Engineer: How does a small helical binder hold a site that mixes greasy side chains, charged groups and exposed backbone? The target is an ASCH/PUA domain-containing protein from Megamonas, possibly a single domain of it.

Target sequence: MIHQLKIIPKYFKEIVNGNKNFEVRKNDRNYKIGDTLILKEYDPIKKNFTGNHAKTTVMYILKDKDFPIGIKEGYCIMGIHLRNRIGFIKCFDEYETDNLKTEKEILFNEMRERLMQAHEKGE

Starting binder: SEEAEDLASDDGLSFLDKANRQMRMLYRVYRNPGEPIEKRMARLERIRRRAEAALEGARDDDPEQAVEDLLMIHEISTSWLAKLAAQQ

Computed backbone of the complex, before any changes:
């Protein structure tokens, strides 16, 4: 199972530099060992995703019931392993992407826009 | 046919082509709201599963737009599946 989660730049940096190897989250997604967490860097000042993502694997889960004195009810601490980053590397052919849009590219841009609008409106 | 494309395997497709196929499949679900709920859910489950498989294999040098598209496709298919399941 893949879970997409927002993470602010401060904590994203610590994950990718290897200092942070855990996530503290509300346990509302039935997380399991072996699940993938895609941590999507979100700038709360710009109110926008940066395009940086960290692909991680859940290696261990400490639940509220496992340590009730230290973990708020309904929360868990997940030990994670950073696998790799995705979505950040710029393409060296950026000039080609800016020149001419094919009929295919126009069609996919339109589909993307319509799907995003439908999703934002709750369908 | 669209049904044959929906069921066809992703094996051998580039990362970009996988993303583009799932975009088309998701858009087809959006454009066909009159389809029976069981059929729409089956299509969304295939879309989510294939988006997950592509994201699990995603490398740091895969095209940014294709990564963003698969993330969007996965999010939307997950959300729509939950909504449809709640209607049953």
């Amino acid at each position: 199972m893949i879970h997409q989660l927002k993470i602010i730049p401060k904590y994203f940096k610590e994950i990718v530099n290897g200092n942070k190897n855990f996530e503290v989250r509300k346990n509302d997604r039935n997380y399991k060992i072996g699940d993938t967490l895609i941590l999507k860097e979100y700038d709360p000042i710009k109110k926008n995703f940066t395009g940086n993502h960290a692909k991680t694997t859940v290696m261990y889960i400490l639940k509220d019931k496992d340590f009730p004195i230290g973990i708020k009810e309904g929360y868990c601490i997940m030990g994670i392993h950073l696998r790799n980053r995705i979505g950040f590397i710029k393409c060296f052919d950026e000039y080609e992407t800016d020149n001419l849009k094919t009929e295919k590219e126009i069609l996919f841009n339109e589909m993307r826009e319509r799907l995003m609008q439908a999703h934002e409106k709750g369908e | 046919s669209e049904e044959a494309e929906d069921l066809a395997s992703d094996d051998g497709l580039s990362f970009l082509d996988k993303a583009n196929r799932q975009m088309r499949m998701l858009y087809r679900v959006y454009r066909n709201p009159g389809e029976p709920i069981e059929k729409r859910m089956a299509r969304l489950e295939r879309i989510r599963r294939r988006a997950e498989a592509a994201l699990e294999g995603a490398r740091d040098d895969d095209p940014e737009q294709a990564v963003e598209d698969l993330l969007m496709i996965h999010e939307i298919s997950t959300s729509w599946l939950a909504k449809l399941a709640a209607q049953q």

Analyst: It has to cover a largely hydrophobic helix face while satisfying polar groups on the nearby strands and loops. Every structure and every mutation's effect here is computed, not measured.

Engineer: The starting design is the first parent. Its loop residue Ala58 makes backbone hydrogen bonds with target Lys55 and Asn84. Should Ala58Leu count as a gain-of-binding mutation?

Analyst: No, it is predicted to lose a great deal of binding. No reliable pose emerges, perhaps because leucine is too bulky where the backbones approach so closely.

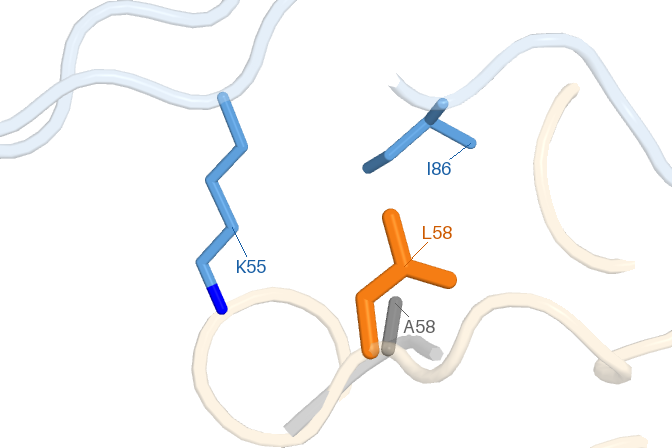
Ala58Leu beside target Lys55 and Ile86, with the old side chain gray, the new one orange and target residues blue. Throughout, dashed lines are the polar contacts of just the one model drawn; only those that persist from model to model count as bonds in the text.

Engineer: Binder Lys83, on helix 4, hydrogen-bonds to the backbone of target Gly122. Does Lys83Tyr improve affinity?

Analyst: No, predicted affinity drops sharply. Tyrosine finds no stable partner and the binder shifts, rearranging helix 2's contacts. A rigid ring probably cannot replace lysine's flexible reach.

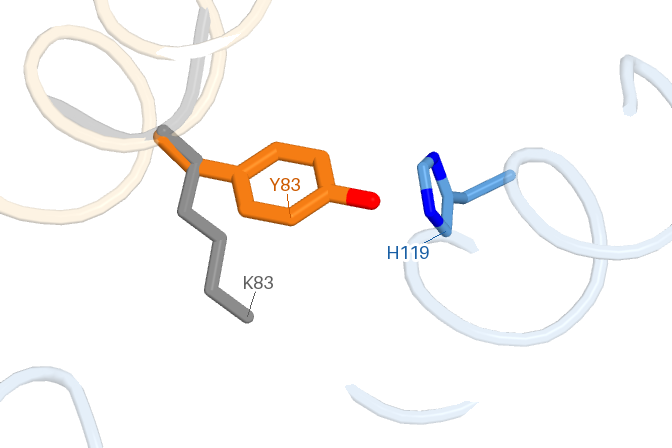
Lys83Tyr near target His119, with the old binder laid onto the new pose.

Engineer: Glu56, on binder helix 3, touches target Ile2, hydrogen-bonds to Thr36, makes backbone hydrogen bonds with Lys55 and Arg83, and forms a salt bridge with that arginine. Claim: Glu56Ala and the parent bind about equally. True or false?

Analyst: False; the variant is predicted to bind far worse, with no dependable pose. Losing the carboxylate likely removes a polar anchor.

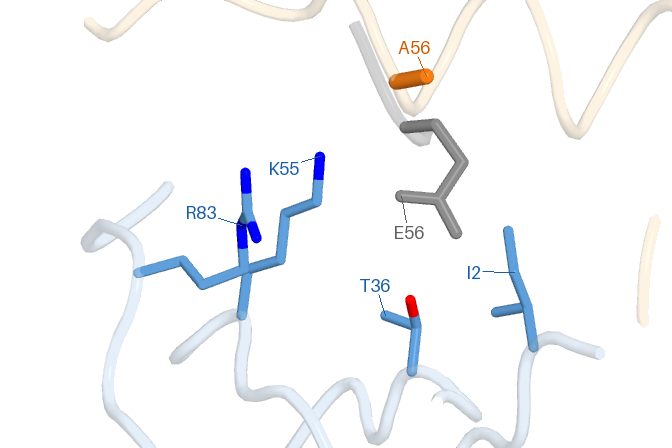
Glu56Ala with target Ile2, Thr36, Lys55 and Arg83.

Engineer: I only have budget for improvements. Glu64, on binder helix 4, rests against target Gly87. Does Glu64Asp qualify?

Analyst: It doesn't; predicted binding is flat, so the parent stays. Aspartate touches target Gly87 and Phe88, while binder Val67 loses Gly87. Shortening the acid seems to be an even trade.

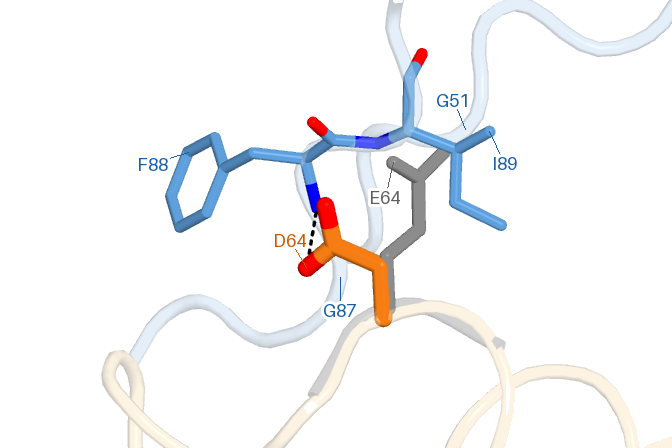
Glu64Asp with target Gly51, Gly87, Phe88 and Ile89.

Engineer: What about Glu64Gln, at that same contact with target Gly87? Worth it?

Analyst: Probably, yes. A gain in binding is predicted, and this becomes the parent. Glutamine only brushes target Gly51, Gly87, Phe88 and Lys90, which explains little. A neutral amide may suit the nearby backbone carbonyls better than either acid.

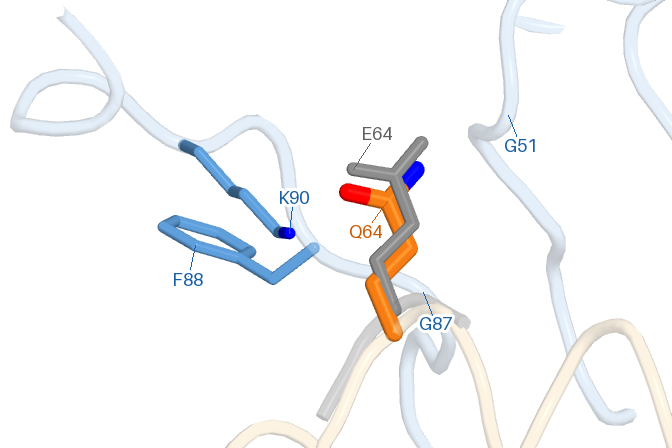
Glu64Gln with target Gly51, Gly87, Phe88 and Lys90.

Engineer: His74, on binder helix 4, lies against target Ile2 and hydrogen-bonds to Gln4. Is His74Thr a gain-of-binding variant?

Analyst: No, the modelled loss is large. Threonine keeps the bond to target Gln4 but leaves Ile2, suggesting that the ring's packing matters.

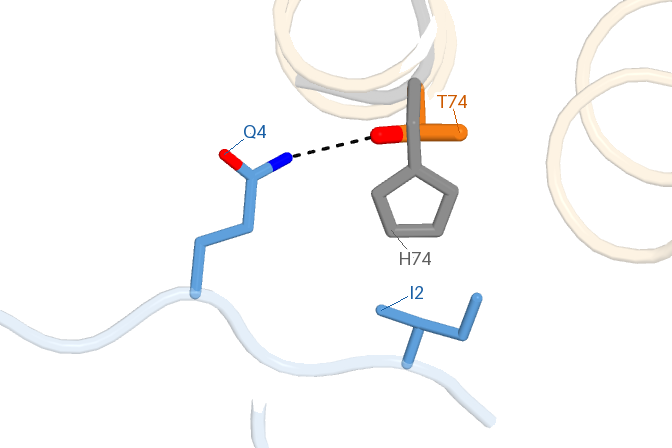
His74Thr with target Ile2 and Gln4.

Engineer: This round pairs Tyr27Phe with Lys83Arg. Tyr27, on binder helix 2, sits against target Met111, Arg114 and Leu115, while binder Lys83 bonds to target Gly122. Does affinity improve?

Analyst: Yes, predicted affinity improves, and both mutations join the parent. Phenylalanine keeps the same partners without a hydroxyl, which may suit this greasy patch. Arginine lies against target Gly122 and hydrogen-bonds to the backbone of Glu123. Either mutation, or both, could be responsible.

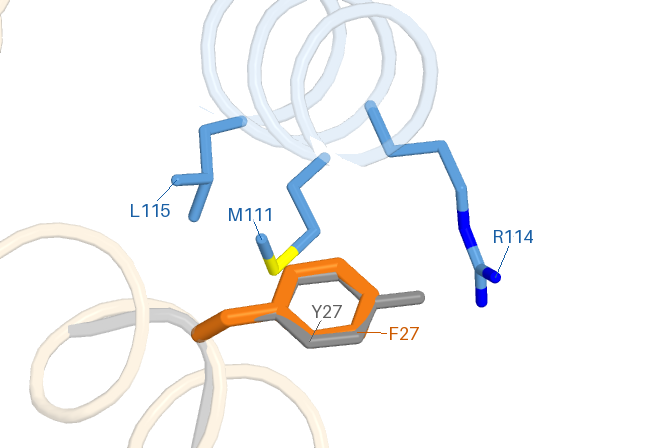
Tyr27Phe with target Met111, Arg114 and Leu115.

Engineer: In this parent, Ala58 keeps its backbone bonds and also touches target Ile86. Claim: Ala58Ser binds about equally. True or false?

Analyst: False; it is expected to bind worse. Serine adds a hydrogen bond to target Lys55 but gives up Ile86, and binder Asp60 loses its backbone bond to target Arg85. Together with leucine's result, this suggests a small, nonpolar niche.

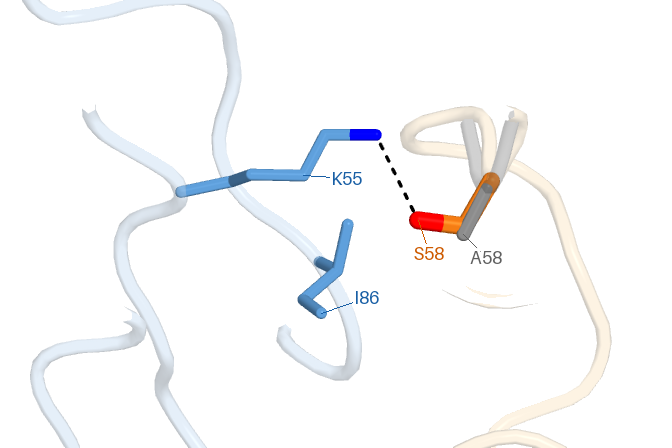
Ala58Ser with target Lys55 and Ile86.

Engineer: Asn20, on binder helix 2, touches target Phe108, and Arg59, in the binder's loop, pairs backbone to backbone with target Gly87. Does Asn20Leu with Arg59Asn earn a place in my budget?

Analyst: It doesn't; predicted binding goes down. Leucine still touches target Phe108, but asparagine loses the Gly87 bond and only grazes Asn84, Arg85 and Ile86. The loop is a plausible cause, though this round cannot separate the mutations.

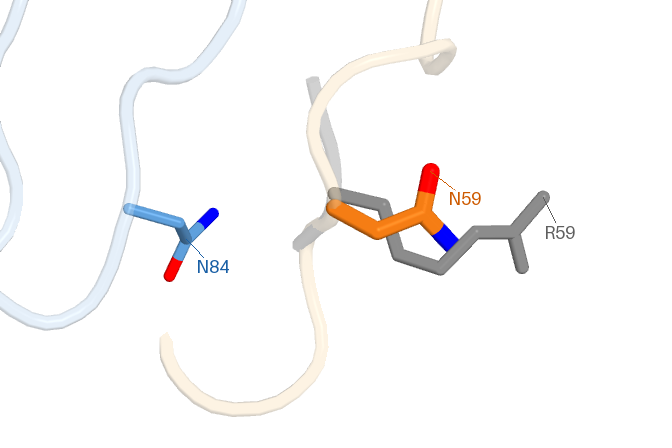
Arg59Asn beside target Asn84.

Engineer: I'm thinking about Arg83Thr, at the binder residue that meets target Gly122 and Glu123. Worth it?

Analyst: Probably not; binding is predicted to fall steeply. Threonine makes only faint contact with target Leu115 and Ala118, and the pose shifts, as with tyrosine. A long, positively charged side chain seems to hold this end in place.

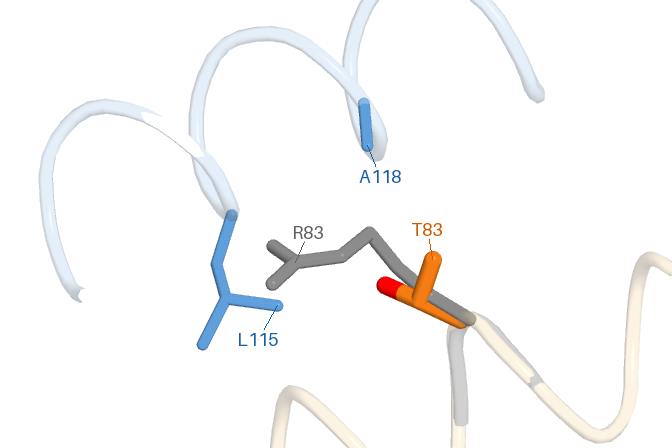
Arg83Thr with target Leu115 and Ala118, the old binder laid onto the new pose.

Engineer: Next come Arg59Gln and Ser79Phe together. Binder Arg59 has its backbone bond to target Gly87, and Ser79, on helix 4, just grazes target His119. Is this a gain-of-binding variant?

Analyst: No, it loses heavily in the predictions. Glutamine drops the Gly87 bond, phenylalanine presses on target Leu115 and Met116, and the binder shifts. The ring may wedge the helices apart, but either mutation could contribute.

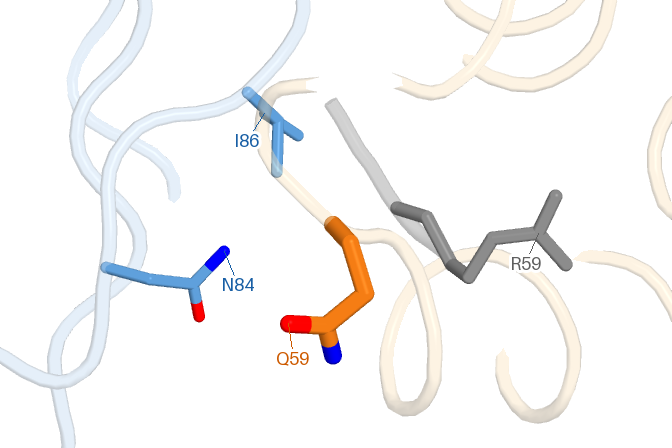
Arg59Gln with target Asn84 and Ile86.

Engineer: On binder helix 4, Glu68 hydrogen-bonds to target His53 and Glu75 forms a salt bridge with target Lys40. Does Glu68Tyr with Glu75Gln improve affinity?

Analyst: No, computed affinity drops a long way, and the pose becomes uncertain. Removing both acids plausibly costs polar pairings with the strands, though their separate shares are unknown.

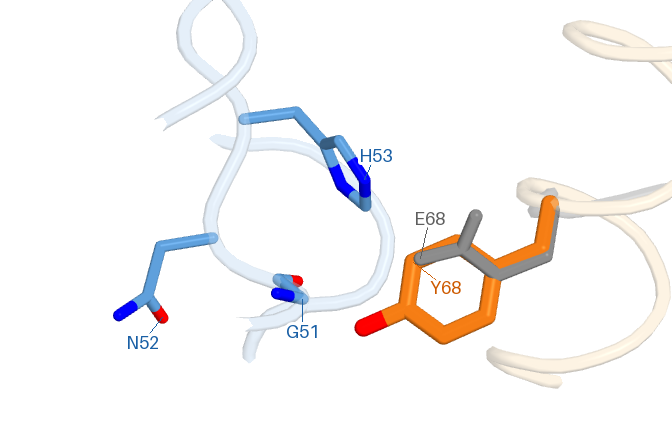
Glu68Tyr with target Gly51, Asn52 and His53, the variant laid onto the earlier design's pose.

Engineer: Leu55, on binder helix 3, nestles against target Ile2 and Ile38 and makes a backbone hydrogen bond with target Lys55. Claim: Leu55Met and the parent bind about equally. True or false?

Analyst: False; it is predicted to bind far worse and yields no trustworthy pose. Both residues are hydrophobic, so leucine's branched shape may be what fits the isoleucines.

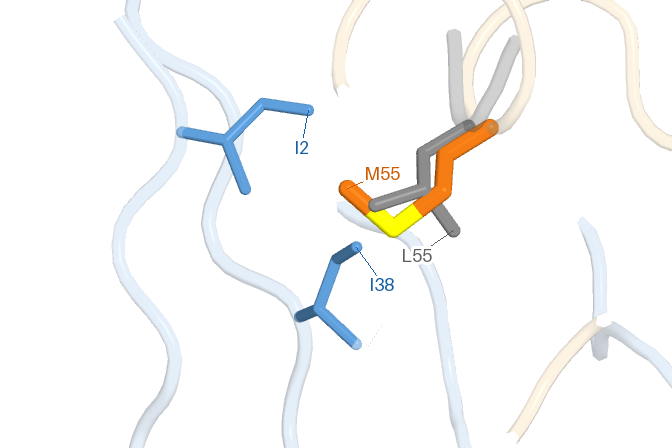
Leu55Met with target Ile2 and Ile38, the variant laid onto the earlier design's pose.

Engineer: Take Arg59Ala alone, again where the binder's backbone pairs with target Gly87. Does it qualify for the budget?

Analyst: It doesn't; modelled binding declines. The Gly87 bond disappears, as with asparagine and glutamine. Binder Asp60 also loses its bond to target Arg85, and binder Glu75 its salt bridge. Arginine may support the loop's shape, although the contacts don't show how.

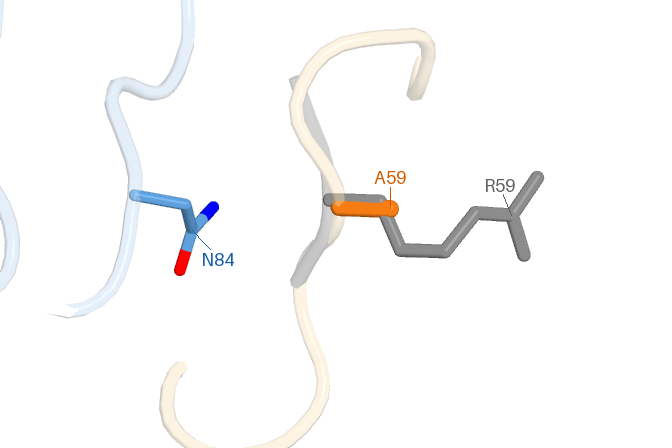
Arg59Ala beside target Asn84.

Engineer: Met23, on binder helix 2, lies across target Phe108, Met111 and Arg112, while binder Ser79 skims target His119. Is Met23Phe with Ser79Tyr worth it?

Analyst: Probably not; a large fall in binding is predicted. The pose shifts, putting phenylalanine against target Lys104, Leu107 and Phe108, and tyrosine against Leu115. Both variants with a ring at binder position 79 shift, hinting at crowding, but neither isolates it.

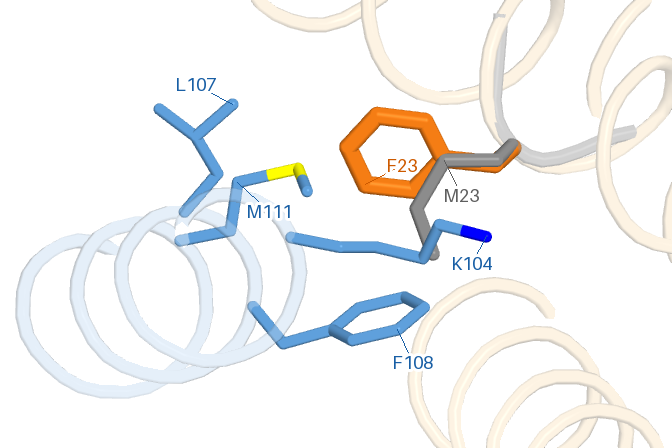
Met23Phe with target Lys104, Leu107, Phe108 and Met111, the old binder laid onto the new pose.

Engineer: Binder Asn20 touches target Phe108. Should Asn20Phe count as a gain-of-binding mutation?

Analyst: No, it is expected to lose substantially. The ring reaches target Lys104, Phe108 and Met111, but the binder's distant loop loses contacts with target Arg85 and Ile86. Added bulk here may strain the fit elsewhere.

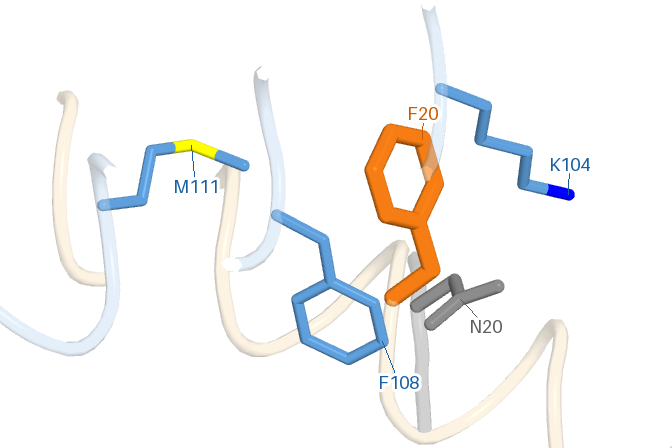
Asn20Phe with target Lys104, Phe108 and Met111.

Engineer: Binder Glu56 has its hydrogen bond to target Thr36 and its salt bridge with target Arg83. Does Glu56Gln improve affinity?

Analyst: No, predicted affinity is far lower. Glutamine retains target Ile2, Thr36 and Lys55 but loses Arg83, and the binder's loop sheds contacts too. Alongside alanine's result, this points to the negative charge itself.

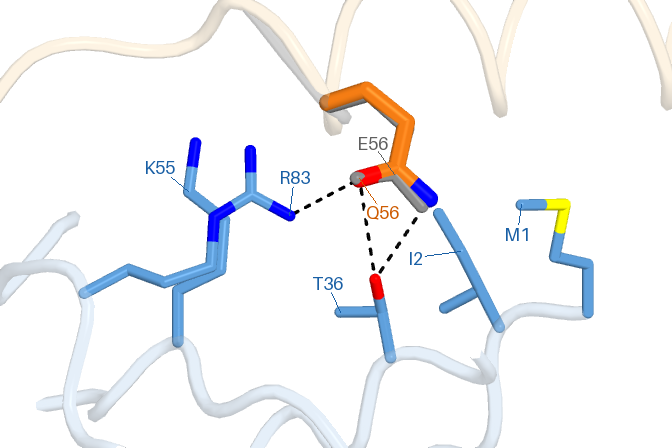
Glu56Gln with target Met1, Ile2, Thr36, Lys55 and Arg83.

Engineer: Which design is best overall, and what does this target want?

Analyst: The best carries Tyr27Phe, Glu64Gln and Lys83Arg. It is predicted to bind far better than the start, with a confidently modelled interface.

Final binder: SEEAEDLASDDGLSFLDKANRQMRMLFRVYRNPGEPIEKRMARLERIRRRAEAALEGARDDDPQQAVEDLLMIHEISTSWLARLAAQQ

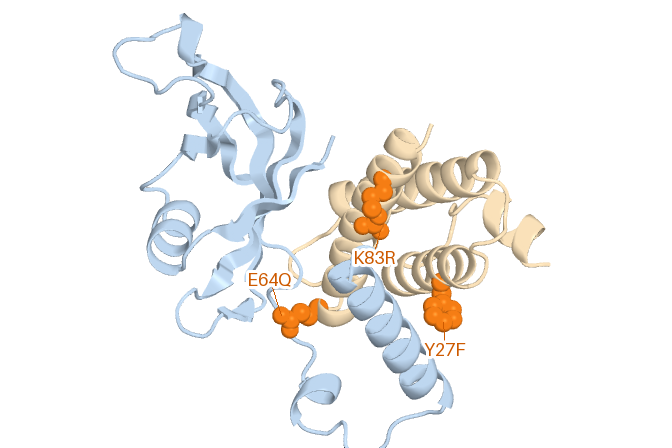
The whole final complex, with the target pale blue, the binder pale orange and side chains that differ from the start as orange spheres.

Analyst: Along the target's strands, the predictions favor branched leucine at binder position 55, an acid at 56 facing target Arg83, and histidine at 74 covering target Ile2 and Gln4. They also favor keeping binder Glu68 and Glu75, though these were only changed together.

In the binder's loop, they favor small, nonpolar Ala58 and retaining Arg59, with backbone hydrogen bonds along target Asn84 to Ile89. Nearby, they prefer neutral glutamine at binder position 64, which in the final model bonds to the backbone of target Gly51 and touches Lys90.

Binder Met23, Leu26, Phe27, Tyr30, Met72 and Ile76 provide hydrophobic cover for the target helix, mostly untested individually. Beyond it, the predictions favor a long, basic residue at binder position 83. They disfavor extra bulk at binder positions 20 and 58, and possibly 23 and 79, where added contacts do not translate into better predicted binding.